# Side-chain swaps in a nanobody against a Sorangium TonB domain protein

The target is a TonB C-terminal domain-containing protein from Sorangium.

Target sequence: MRCLEPGEADAGWLPPSPQPEPPPDDAGAPPDGGAPDAAPIDGGVPDASIVSAPPPLVEVREPEFMNGDVPNVAKRLEKVSTDLAQCVADHGGLSGASGSVKIQFLVRVRGRAEGVEILESRGVTSDAQRCIRQFLKNRAIGTPSADPVGVTVTLSLRAAK

Starting nanobody, numbered sequentially along the chain: QVQLQESGGGLVQAGGSLRLSCAASGRTFSIYLFGWYRQAPGKERELVATIYDDGDADYADSVRGRFTIARDNAKNTVYLQMNSLNPEDTAVYYCNAAGFDRVSGSLISYWGQGTQVTVSS

Folding the sequences together gives this model.
Amino acid sequence: MRCLEPGEADAGWLPPSPQPEPPPDDAGAPPDGGAPDAAPIDGGVPDASIVSAPPPLVEVREPEFMNGDVPNVAKRLEKVSTDLAQCVADHGGLSGASGSVKIQFLVRVRGRAEGVEILESRGVTSDAQRCIRQFLKNRAIGTPSADPVGVTVTLSLRAAK
Amino acid sequence: QVQLQESGGGLVQAGGSLRLSCAASGRTFSIYLFGWYRQAPGKERELVATIYDDGDADYADSVRGRFTIARDNAKNTVYLQMNSLNPEDTAVYYCNAAGFDRVSGSLISYWGQGTQVTVSS
Repeated sequence: MRCLEPGEADAGWLPPSPQPEPPPDDAGAPPDGGAPDAAPIDGGVPDASIVSAPPPLVEVREPEFMNGDVPNVAKRLEKVSTDLAQCVADHGGLSGASGSVKIQFLVRVRGRAEGVEILESRGVTSDAQRCIRQFLKNRAIGTPSADPVGVTVTLSLRAAK
Repeated sequence: QVQLQESGGGLVQAGGSLRLSCAASGRTFSIYLFGWYRQAPGKERELVATIYDDGDADYADSVRGRFTIARDNAKNTVYLQMNSLNPEDTAVYYCNAAGFDRVSGSLISYWGQGTQVTVSS
């Protein structure tokens, strides 16, 4: 929830501007969009939502700091990289061979990630981003050298083989 | 810029209650995370309670169950309800607002001037 006056939310809301996103659903999206059943032998699990994509490999890139540092933040994020990868796997996987998520948060004296936001992303769904944001919220992330310290970190994602 | 003004401090007997208020004024374009800190004479300032922009709250162990932090985003005000006060709660209480400026990306941290809470036995 943002700290905004209620009137601002109403008065300032616009429909999302068309981002450089794919064209809207083409009216020619027939029921066979990626028809998986061209009479395949489905002895295995169908390529439907019941089969998650394999979790991607997650690399924690060098964090950037404002107003100090949090010496162990990269190590702490690496320890939970499997959970972050699972957020992606559970919510549509990577859209290609690679992706990224740029995350920002601040750390106060209690050493927890506060105000977690996704600043930029590539190749991951909004649901995956929400999962990552919620997973990191209020998580113990290390002792800051000052109060507060700002942290920006990018996760590089690669499809598993 | 944001200015923070605390109020509601005072003298109270042990077992009593006080409610502190922190009014934020000024224009802001950033999401702020709010916290209450306190500093007793001769001690370092310590975090007492924090509240996220979505209303989730965390507390220091010494106050958990007795203190409640809340925010009213419409009034840009943060409250600290303090119940079952004891003399060890005597301190100057400070409000803090922190966040990132959405335009510049700069880290922002603002402090109020503090309000005295004195708990007599």

All structures and effects on binding here are a model's predictions, not measurements.

## Design 1: L107→Y

The L107→Y swap is predicted to hurt binding badly. In the starting nanobody, this CDR3 leucine rests against target M66, N67, L106, P148 and V149, a largely nonpolar patch. With tyrosine, no reliable binding arrangement emerges, perhaps because the larger ring and its hydroxyl fit poorly there. The starting design remains the current lead.

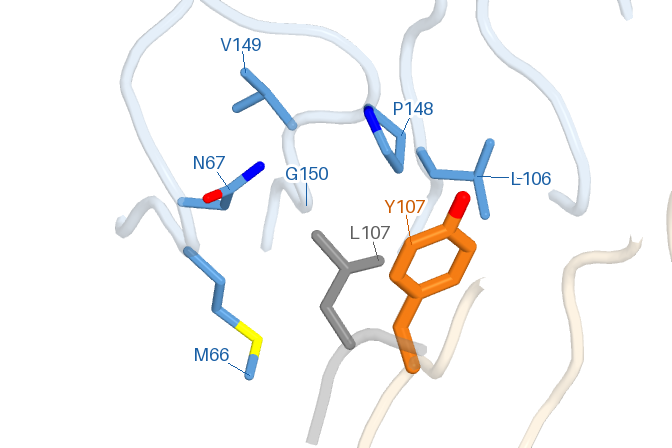
L107→Y laid onto the earlier pose near target M66, L106, P148 and V149, with the old side chain gray, the new one orange and target residues blue. Dashes in these pictures mark polar contacts in a single prediction; the discussion ignores those that don't recur across predictions.

## Design 2: Y52→T

With Y52→T, the binder's predicted hold on the target is tighter. The CDR2 tyrosine lies against target E114, K137 and N138 and hydrogen-bonds to N138, whereas threonine only grazes E114 and G115. However, the nanobody shifts: its Y37 gains a hydrogen bond to target R108, and its D54 a salt bridge to target R133. A smaller residue may let other positions settle more favorably. This becomes the current lead.

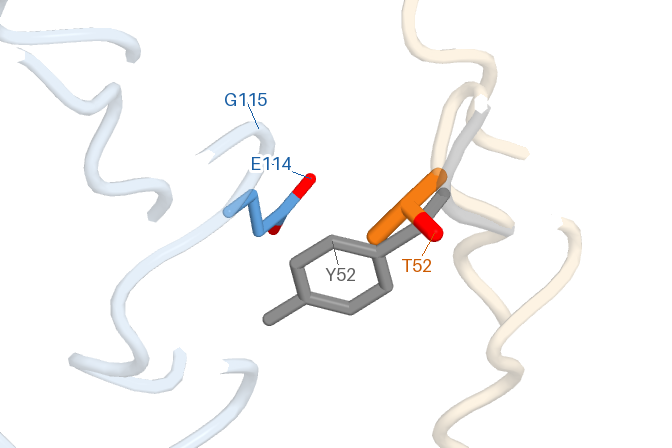
Y52→T beside target E114 and G115, with the old binder laid onto the new pose.

## Design 3: S109→D

The computed outcome of S109→D is a loss of target engagement. Like serine, the CDR3 aspartate touches target P148, and it adds a salt bridge to R108. But the pose moves: binder L33 loses its backbone hydrogen bond to target R108, while binder Y37 and L47 lose packing against target D147 and R108, respectively. The new charge pair seems to cost more than it provides, and serine stays.

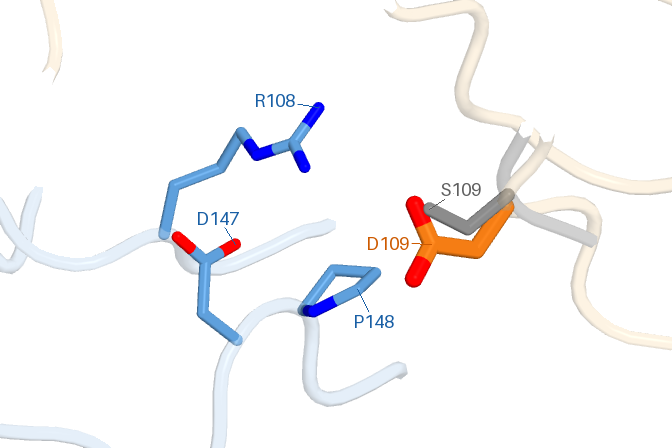
S109→D with target R108, D147 and P148.

## Design 4: A98→N, S109→Q, Y110→T

The mutant carrying A98→N, S109→Q and Y110→T shows greatly diminished predicted binding. In CDR3, N98 presses on target P148, which alanine only brushes, and Q109 trades that proline for a hydrogen bond to the target's D147 backbone. Binder position 110 has no lasting contact either way. Meanwhile, target R108 gains packing from binder T50 but loses its links to binder L33, Y37 and L47. That disruption may explain the result, though no single swap can be blamed. None is kept.

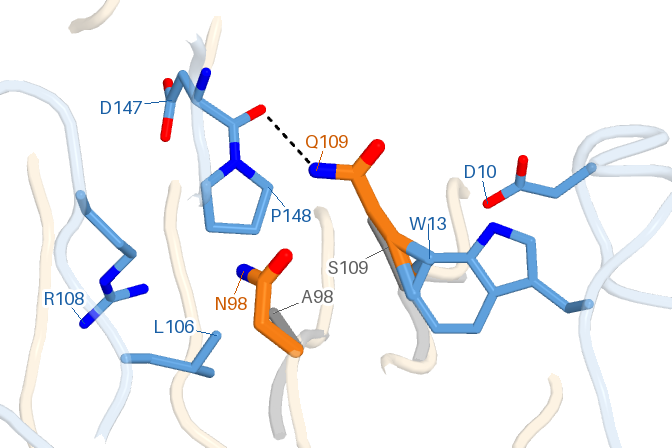
S109→Q and A98→N near target L106, R108, D147 and P148, with the old binder laid onto the new pose.

## Design 5: R27→L, G99→M, D101→F

Together, R27→L, G99→M and D101→F hurt modelled binding. The added hydrophobic groups find little to cover: binder position 27 stays off the target, M99 only skims target L106, as glycine does, and F101 just reaches target Q104. Binder F100 also slips off target F105, and binder S109 off target P148. The swaps' separate effects are unknown, and the current lead stands.

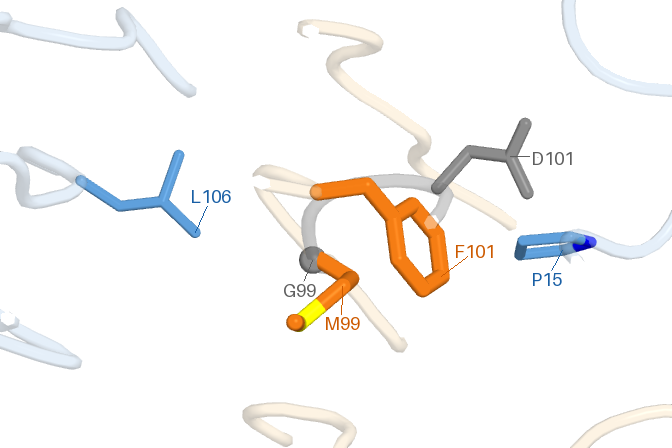
D101→F and G99→M with target P15 and L106, the old binder overlaid on the new pose.

## Design 6: Y32→V

After Y32→V, the expected hold on the target is far looser. The CDR1 tyrosine has no consistent target contact, while valine meets target G115. Its neighbor L33, however, leaves G115 and exchanges its backbone hydrogen bond to target R108 for packing. Tyrosine may therefore help indirectly by shaping the loop, and it stays.

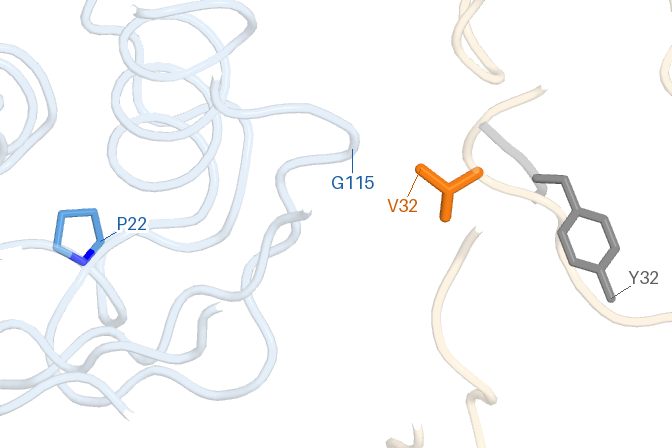
Y32→V with target P22 and G115.

## Design 7: L33→I

The predicted outcome of L33→I is essentially no change in engagement. Despite a shift in pose, both CDR1 residues lie against target L106, E114 and G115 and make the backbone hydrogen bond to R108. Their similar size and chemistry apparently make them interchangeable here. The current lead keeps leucine.

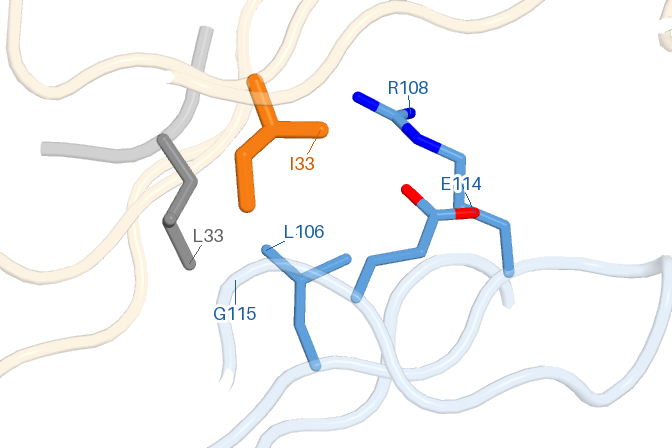
L33→I among target L106, R108, E114 and G115.

## Design 8: D54→E, S106→N, L107→E

In the D54→E, S106→N, L107→E mutant, computed binding is sharply diminished. Binder E54 preserves the salt bridges to target R133 and K137, and binder N106 still only brushes target M66. Binder E107, however, abandons the nonpolar patch that leucine covers. Elsewhere, binder L47 parts from target R108, and binder D58 from target R112. Burying a charge is costly, so L107→E is the likeliest cause, although it is not tested alone. All three swaps are dropped.

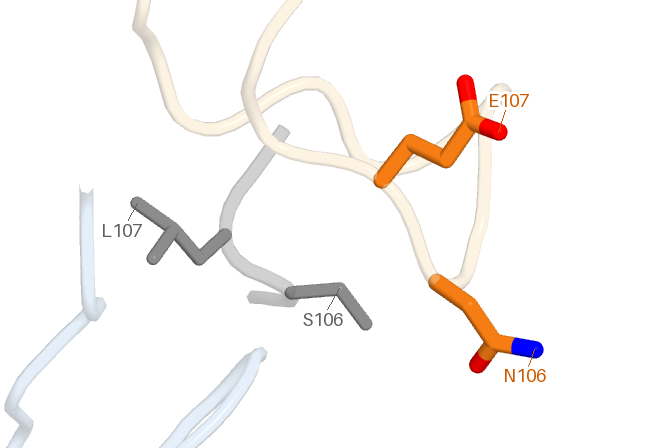
L107→E and S106→N, with the old binder laid onto the new pose and no target residue near enough to draw.

## Design 9: R27→K

The R27→K swap is about neutral for predicted binding. It conserves the charge at a CDR1 position where neither side chain steadily meets the target. The pose shifts, separating binder L107 from target N67 and binder S109 from target P148, which suggests these contacts are dispensable. The current lead is unchanged.

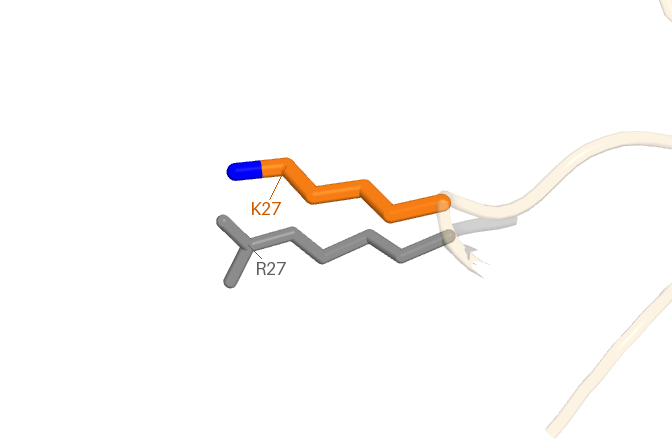
R27→K, with the old binder laid onto the new pose and no target residue in drawing range.

## Design 10: N96→W

With N96→W, the modelled hold is much looser. Asparagine, at the base of CDR3, hydrogen-bonds to target R108, whereas the tryptophan variant cannot be placed on the target with any certainty. The bulky ring lacks asparagine's acceptor oxygen and may crowd the arginine. Asparagine stays.

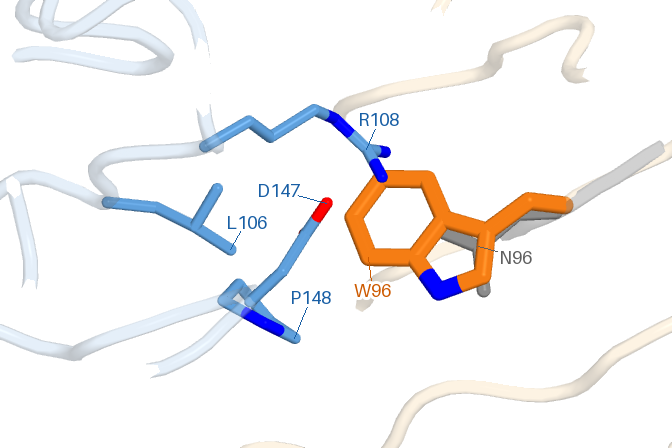
N96→W laid onto the earlier pose, near target L106, R108, D147 and P148.

## Design 11: R27→K, D58→E, L107→I

The expected outcome of R27→K, D58→E and L107→I is a large loss of engagement. Binder D58 forms salt bridges with target R110 and R112; glutamate keeps only the first and adds a hydrogen bond to target N138. Binder I107 misses target V149, and binder L33 loses its backbone bond to target R108. Since R27→K alone is about neutral, suspicion falls on the other two swaps, where reach and branching may matter. The current lead stands.

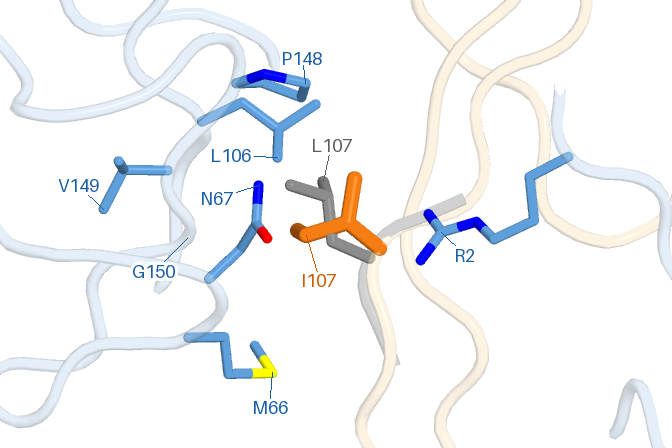
L107→I near target M66, N67, L106, P148 and V149, with the old binder laid onto the new pose.

## Design 12: G105→R

The G105→R mutant has enhanced predicted binding. The CDR3 glycine scarcely reaches target M66, but arginine lies along target Q104, hydrogen-bonds to it and forms a salt bridge with E117. A like-charge encounter between binder D53 and target E117 also disappears. The long, positive side chain plausibly exploits polar groups that glycine cannot reach. This becomes the current lead.

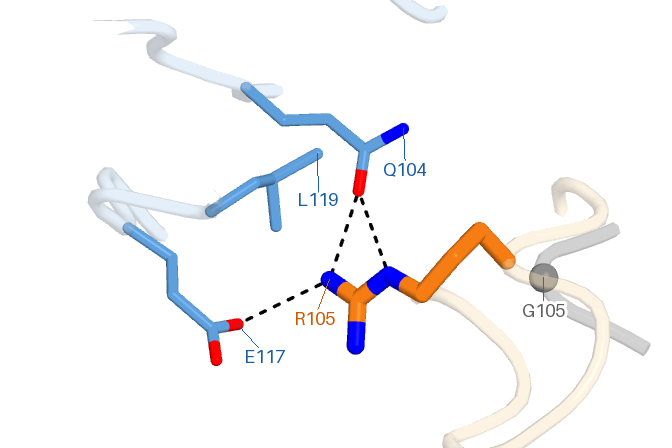
G105→R with target Q104, E117 and L119, the old binder overlaid on the new pose.

## Design 13: A98→E, F100→S, R105→N

Combining A98→E, F100→S and R105→N severely hurts computed binding. The nanobody adopts a different pose, with its E98 pairing with target R112 and its N105 resting on target F135. Binder F100 covers target M66, Q104, F105, L106 and G150, whereas serine merely grazes F135 and R139. Losing both the ring and the arginine probably unseats CDR3, though the new glutamate may contribute. None is carried forward.

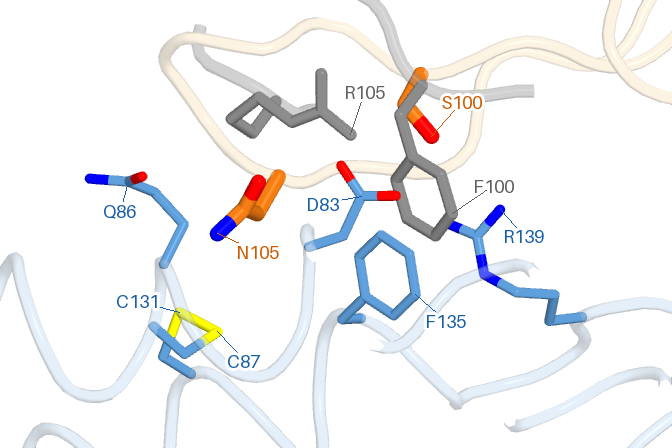
R105→N and F100→S near target C131, F135 and R139, with the old binder laid onto the new pose.

## Design 14: L107→Y

When L107→Y is made in the current lead, the predicted hold is far looser. Leucine sits against target M66, L106, P148, V149 and G150. Tyrosine, in a different pose, meets target F105, L106 and G115, with hydrogen bonds to Q104 and G115. These apparently cannot replace leucine's fit, consistent with design 1. Leucine stays.

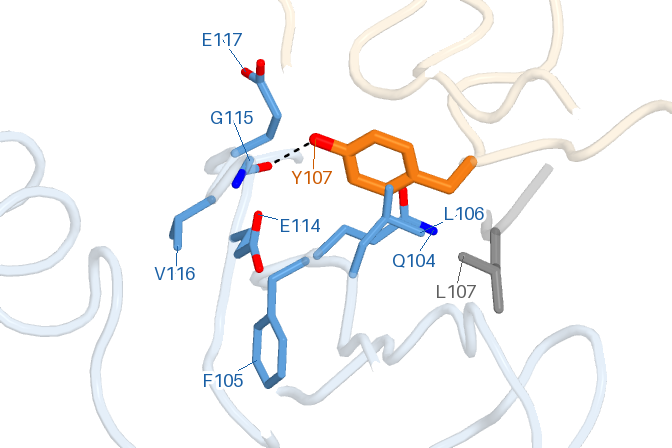
L107→Y near target Q104, F105, L106 and G115, with the old binder laid onto the new pose.

## Design 15: T28→K, L33→G, I108→L

The modelled outcome of T28→K, L33→G and I108→L is improved engagement. Binder positions 28 and 108 lack persistent target contacts before and after. In a different pose, binder G33 gives up leucine's packing but retains the backbone hydrogen bond to target R108. The contacts do not explain the gain, and no swap can take sole credit. All three are kept.

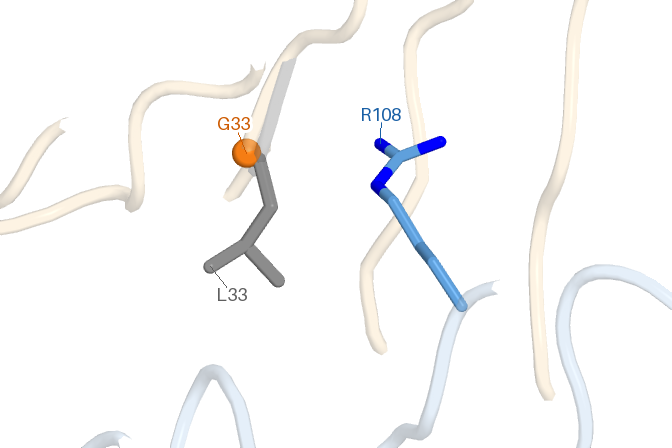
L33→G beside target R108, with the old binder laid onto the new pose.

## The resulting nanobody

Design 15 is the best overall. It carries T28→K, L33→G, Y52→T, G105→R and I108→L, and is predicted to bind far better than the start, with a confidently modelled interface.

Final sequence: QVQLQESGGGLVQAGGSLRLSCAASGRKFSIYGFGWYRQAPGKERELVATITDDGDADYADSVRGRFTIARDNAKNTVYLQMNSLNPEDTAVYYCNAAGFDRVSRSLLSYWGQGTQVTVSS

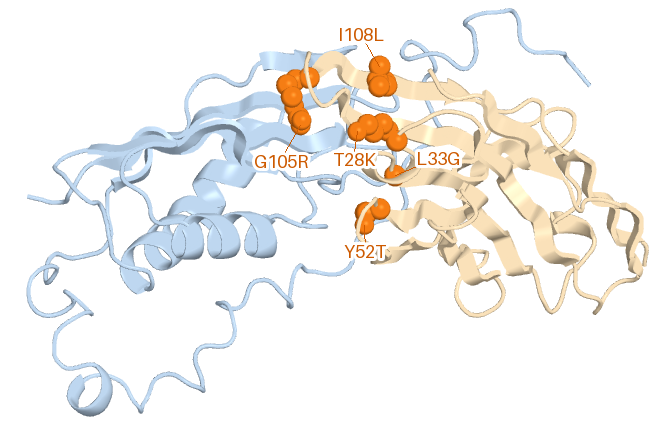
The whole final complex, with the target pale blue, the binder pale orange and side chains that differ from the start as orange spheres.

## What this target wants from a binder

The predictions favor hydrogen bonds to target R108 from binder Y37, N96 and the backbone at position 33. Every design noted as losing that backbone bond fares worse, although the side chain there appears dispensable.

They also favor aromatic F100 and aliphatic L107 in the binder, covering the nonpolar surface around target M66 and L106. A long, positive R105 reaches target Q104 and L119. Its salt bridge to target E117 is absent from the final complex, so that pairing may be optional.

In CDR2, the favored arrangement is a small T52 with aspartates facing the target's positive charges: binder D54 with R133 and K137, binder D56 with K137, and binder D58 with R110 and R112.

In the binder, the predictions argue against tyrosine or, less certainly, a charge at 107, tryptophan at 96, valine at 32 and aspartate at 109. Above all, they discourage gaining a local contact at the expense of the network around target R108.